Nanobody design review: a zinc ribbon domain-containing protein

The target was a zinc ribbon domain-containing protein from Streptomycetaceae.

Target sequence: MPVRYRAACPDCRASFELTPGALRLAIGASRRTTFYSFTCPECGAAVRKPAGERIVELLSGGGVSTLRLHPTTS

Starting nanobody, numbered sequentially like the target: QVQLQESGGGLVQAGGSLRLSCAVSGISSSKSMEYWYRQAPGKQRELVAIIERNYGPQYADSAKGRFTISRDNTKNTVYLQMDNLKPEDTAVYYCNAEWYGTPYWGQGTQVTVSS

All structures and binding outcomes here were computed, not measured.

The first candidate made the nanobody mutations Y35W, Y55F and P103D, at residues that had rested against target R24, R48 and G21 respectively. With these in place, the reference (the best design so far, here the start) was predicted to remain the better binder. No reliable pose emerged, and no single mutation could be blamed.

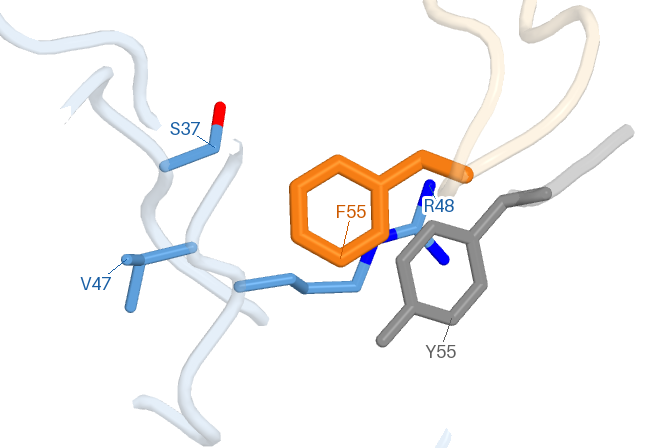
Y55F overlaid on the reference pose near target S37, V47 and R48, with the old side chain gray, the new one orange and target residues blue. These views use one predicted model apiece and draw its polar contacts as dashes; a bond that most other predictions lack is treated as absent in the text.

Candidate 2 combined Y55L, N96L and Y100F. Y55 had contacted target R48, N96 had hydrogen-bonded to R24, and Y100 had covered the P41–G44 loop. The variant was predicted to bind less strongly than the reference. Its placement was uncertain, though losing the polar partner of R24 may have contributed.

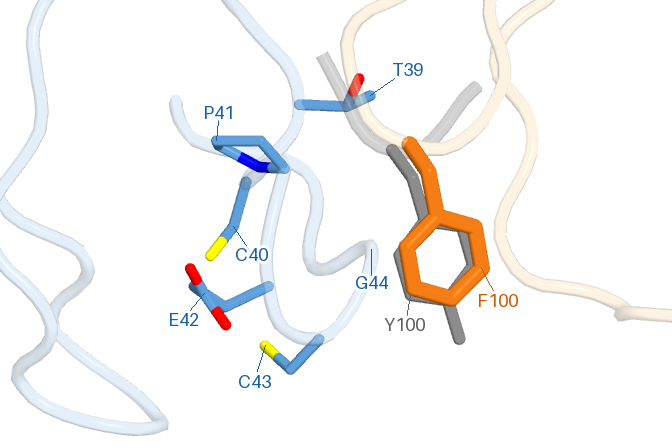
Y100F beside target residues T39 to G44.

Candidate 3 paired Y55K, beside target R48, with E98R, where the glutamate had touched target A22 and T39. The predicted effect on affinity was detrimental. The complex could not be modelled confidently, but both mutations brought positive charge to an arginine-bearing surface, making repulsion plausible.

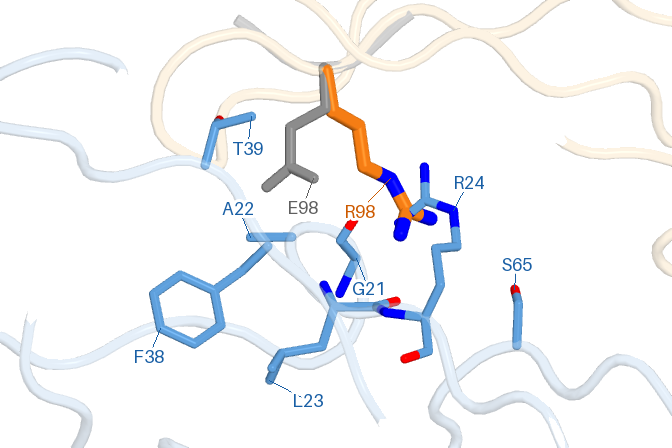
E98R overlaid on the reference pose near target A22, R24 and T39.

Candidate 4 introduced Y35E in CDR1, against target R24, and E98L in CDR3, against A22 and T39. The pair improved predicted affinity and became the reference. E35 formed a salt bridge with target R24, L98 packed against A22 and R24, and nanobody I50 also reached R24. Either the charge pairing or the added nonpolar contact could have helped.

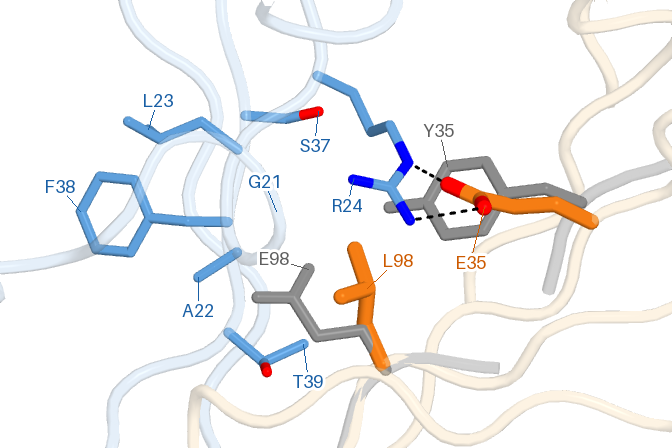
E98L and Y35E near target A22, R24 and T39.

Candidate 5 carried K31E, I50V and Y55I. K31 had hydrogen-bonded to the target's C43 backbone, I50 had touched R24 and L67, and Y55 lay on R48. The outcome for predicted engagement was a large loss. Without a dependable pose, the cause remained open.

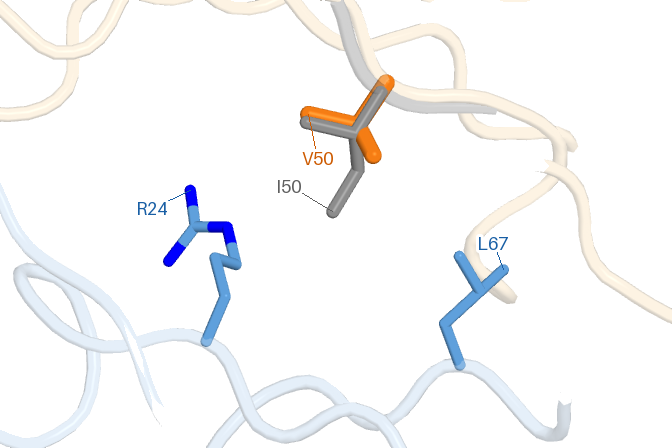
I50V overlaid on the reference pose near target R24 and L67.

Candidate 6 was Y100K alone. This CDR3 tyrosine had covered target P41 through G44 and hydrogen-bonded to the C43 backbone. After the mutation, the reference was expected to stay the stronger binder. Lysine kept the main-chain bond to target T39 but lost E42 and C43, suggesting that a broad ring suited this loop better than a flexible chain.

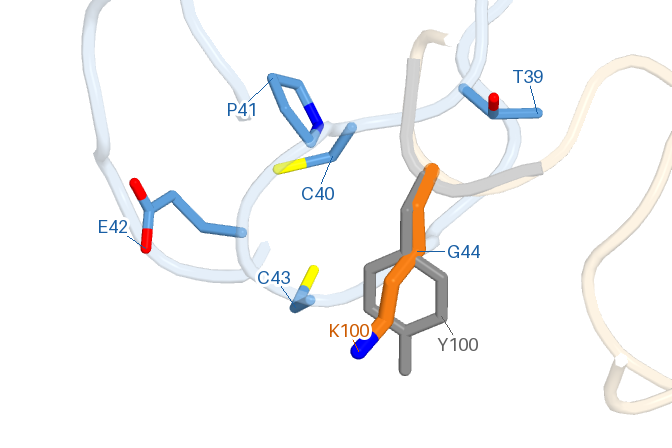
Y100K beside target T39 and the P41–G44 loop.

Candidate 7, E52D, shortened the CDR2 residue that formed a salt bridge with target R48. It was predicted to bind about as strongly as the reference and was not kept. D52 lost the bridge and touched target A46, while nanobody N54 gained a hydrogen bond to the A46 backbone, perhaps compensating.

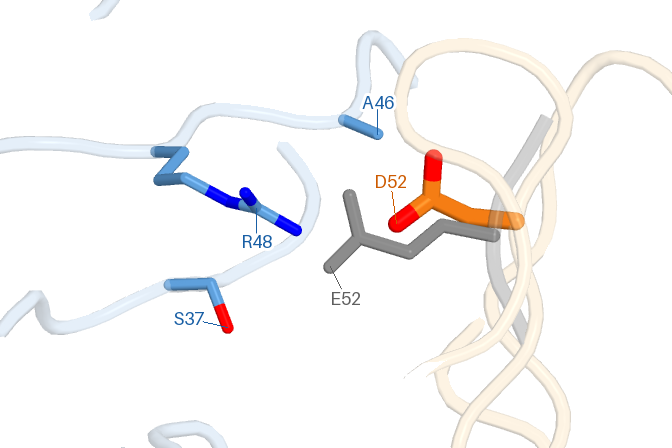
E52D near target S37, A46 and R48.

Candidate 8, E35Y, restored tyrosine where glutamate had been ion-paired with target R24. The predicted effect on affinity was beneficial, and it became the reference. Y35 packed on R24, and nanobody M33 gained contact with target F38 and A46. An aromatic face apparently served this arginine better than a salt bridge did. The design now differed from the start only by E98L, which isolated that mutation as a predicted gain.

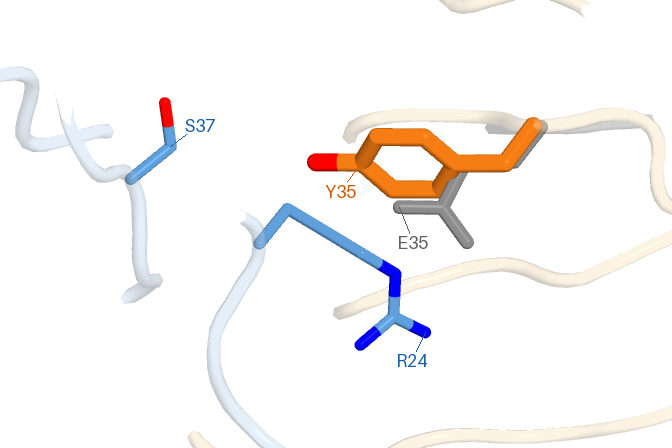
E35Y near target R24 and S37.

Candidate 9 was P103Y, at a CDR3 proline that had rested on target G21. It sharply weakened predicted affinity. No convincing pose resulted; tyrosine may have been too bulky there, or proline may have held the loop in shape.

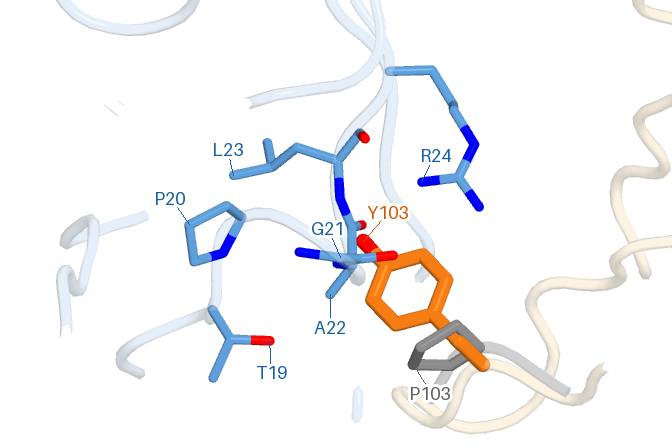
P103Y overlaid on the reference pose near target P20, G21 and A22.

Candidate 10 joined Y35L, on target R24, with Y100F, on the P41–G44 loop. The modelled outcome for engagement was a large loss. F100 retained the loop packing, whereas L35 only grazed R24. That pointed toward position 35, although the missing hydroxyl at 100 could not be excluded.

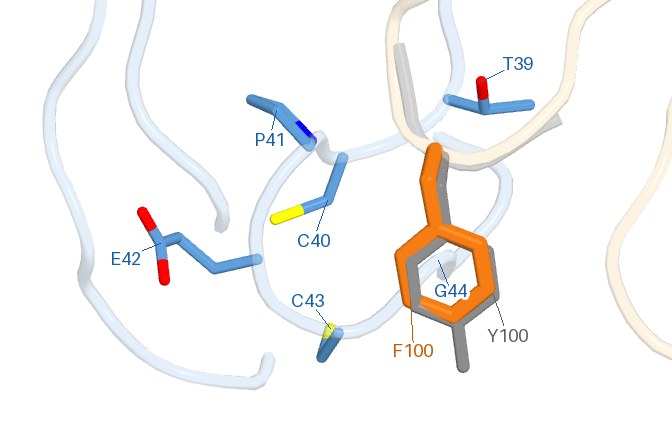
Y100F against target residues T39 to G44.

Candidate 11 comprised E52V, G101Y and P103L. E52 had bonded to target S37 and R48, the G101 backbone had hydrogen-bonded to T39, and P103 had touched G21. The reference was predicted to outperform this variant by far. Its binding mode was unresolved, but larger side chains could have crowded CDR3 away from the target.

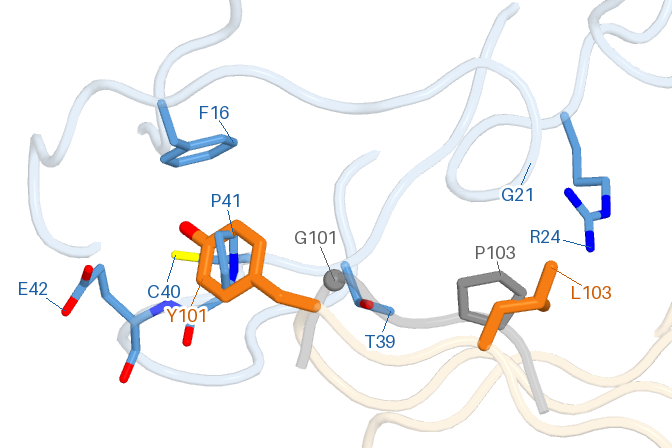
G101Y and P103L overlaid on the reference pose near target G21, T39 and P41.

Candidate 12 was Q58D, at a CDR2 residue touching target L69. It was predicted to bind more strongly and became the reference. D58 kept that contact and added a salt bridge to target R48, probably helping by giving the arginine another acidic partner alongside nanobody E52.

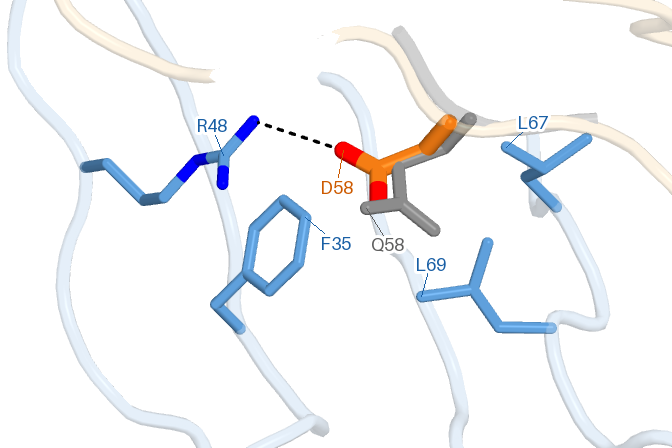
Q58D near target F35, R48, L67 and L69.

Candidate 13 brought together E52Y, G56I and G101L. E52 had engaged target S37 and R48, G56 had only brushed R48, and G101 had bonded to T39. The predicted effect on affinity was strongly detrimental. The pose shifted, Y52 lay along target A46 to R48 with no salt bridge, and L101 lost the backbone bonds to T39. Added bulk likely disrupted the close fit, though the contributions could not be separated.

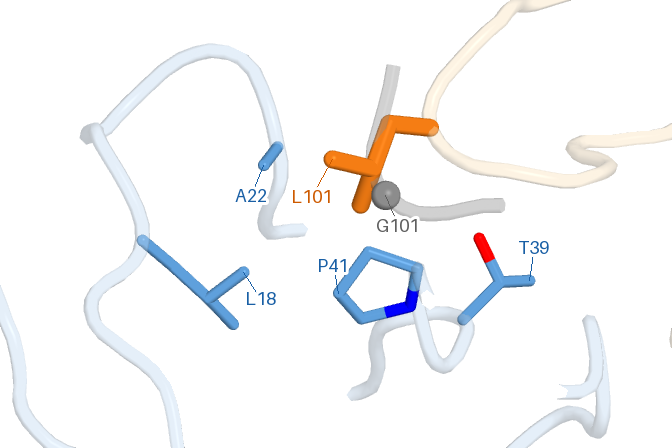
G101L near target L18, A22, T39 and P41.

Candidate 14 made Y55L and G56S, both by target R48, and Y100I, over the P41–G44 loop. The set greatly weakened predicted affinity. No trustworthy pose was available to explain why, although losing the ring at 100 echoed Y100K.

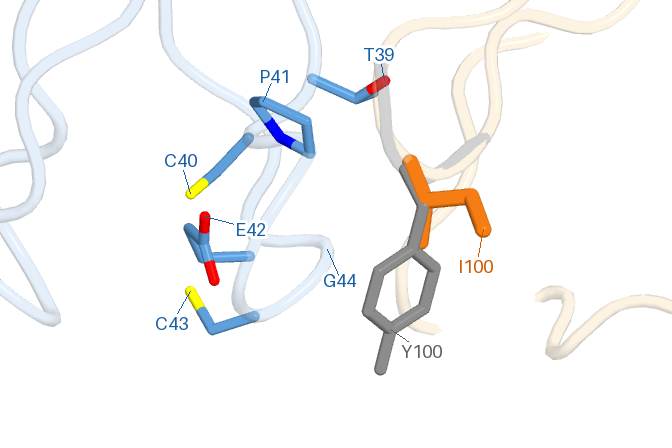
Y100I beside target residues T39 to G44.

Candidate 15 altered CDR1 with K31N, S32A and M33D. K31 had contacted target C43 and G44, S32 had no steady partner, and M33 had spanned S37 to T39 and A46. The outcome for predicted engagement was an improvement, making this the reference. N31 and A32 made no lasting contact, D33 touched only target T39, and nanobody R53 gained a hydrogen bond to the target's G44 backbone. That bond may have helped, but the contacts did not clearly explain the gain.

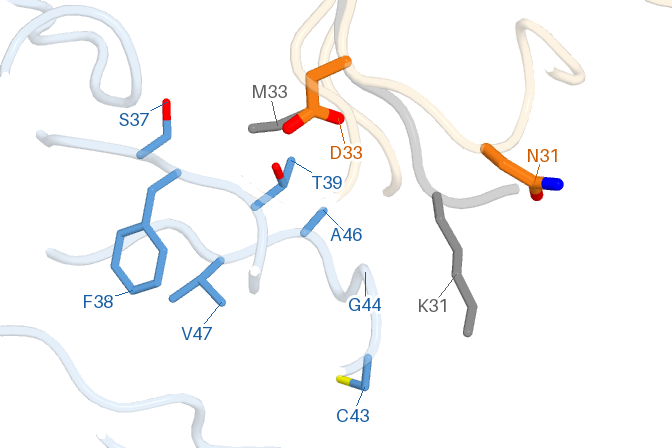
M33D and K31N near target S37, T39, C43, G44 and A46.

Candidate 16 was R53K, at the CDR2 arginine that bonded to the target's G44 backbone and touched A46. With lysine there, the reference was predicted to remain the better binder. K53 kept the A46 contact but lost the hydrogen bond, suggesting that arginine's reach and geometry mattered beyond its charge.

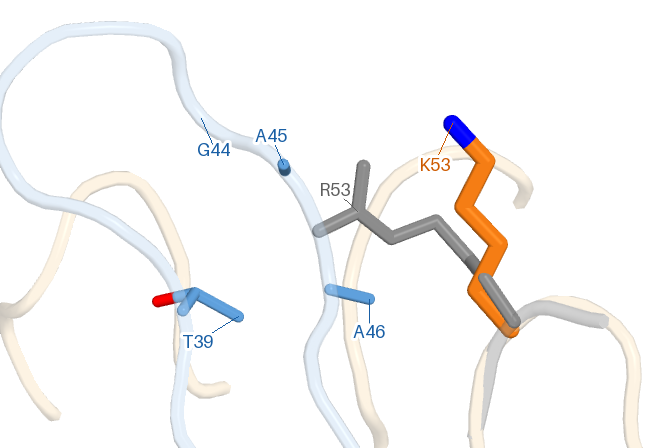
R53K near target G44, A45 and A46.

The best design was candidate 15, carrying K31N, S32A, M33D, Q58D and E98L. It had a confidently modelled interface and was predicted to bind far better than the start.

Final sequence: QVQLQESGGGLVQAGGSLRLSCAVSGISSSNADEYWYRQAPGKQRELVAIIERNYGPDYADSAKGRFTISRDNTKNTVYLQMDNLKPEDTAVYYCNALWYGTPYWGQGTQVTVSS

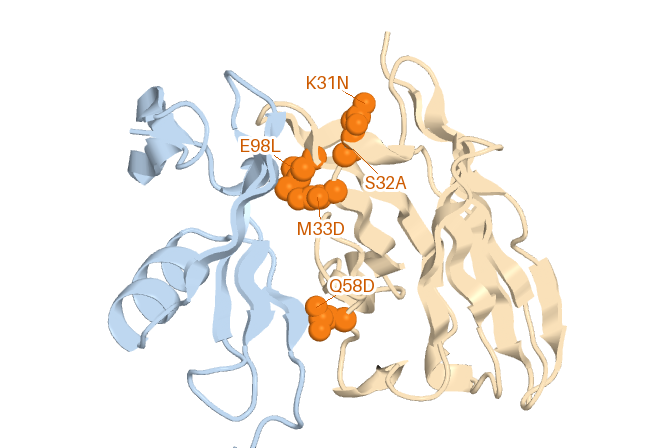
The final complex, with the target pale blue, the nanobody pale orange and side chains that differ from the start as orange spheres.

The predictions favored surrounding target R24 with nanobody Y35 and L98, alongside hydrogen bonds from Y37 and N96. At target R48 they favored an acid at nanobody position 58, with either E or D tolerated at 52. Target T39 and the P41–G44 loop were best served by nanobody Y100, the close backbone approach of G101 and arginine at 53. Nanobody L47, I50 and D61 contacted the target's S65–P71 stretch, though their individual importance was untested.

The predictions argued against lysine at nanobody positions 53 or 100 and tyrosine at 103. Evidence against leucine at 35, positive charge at 98, bulk at 101 and replacing Y55 was less certain, because those mutations were only tried in combination.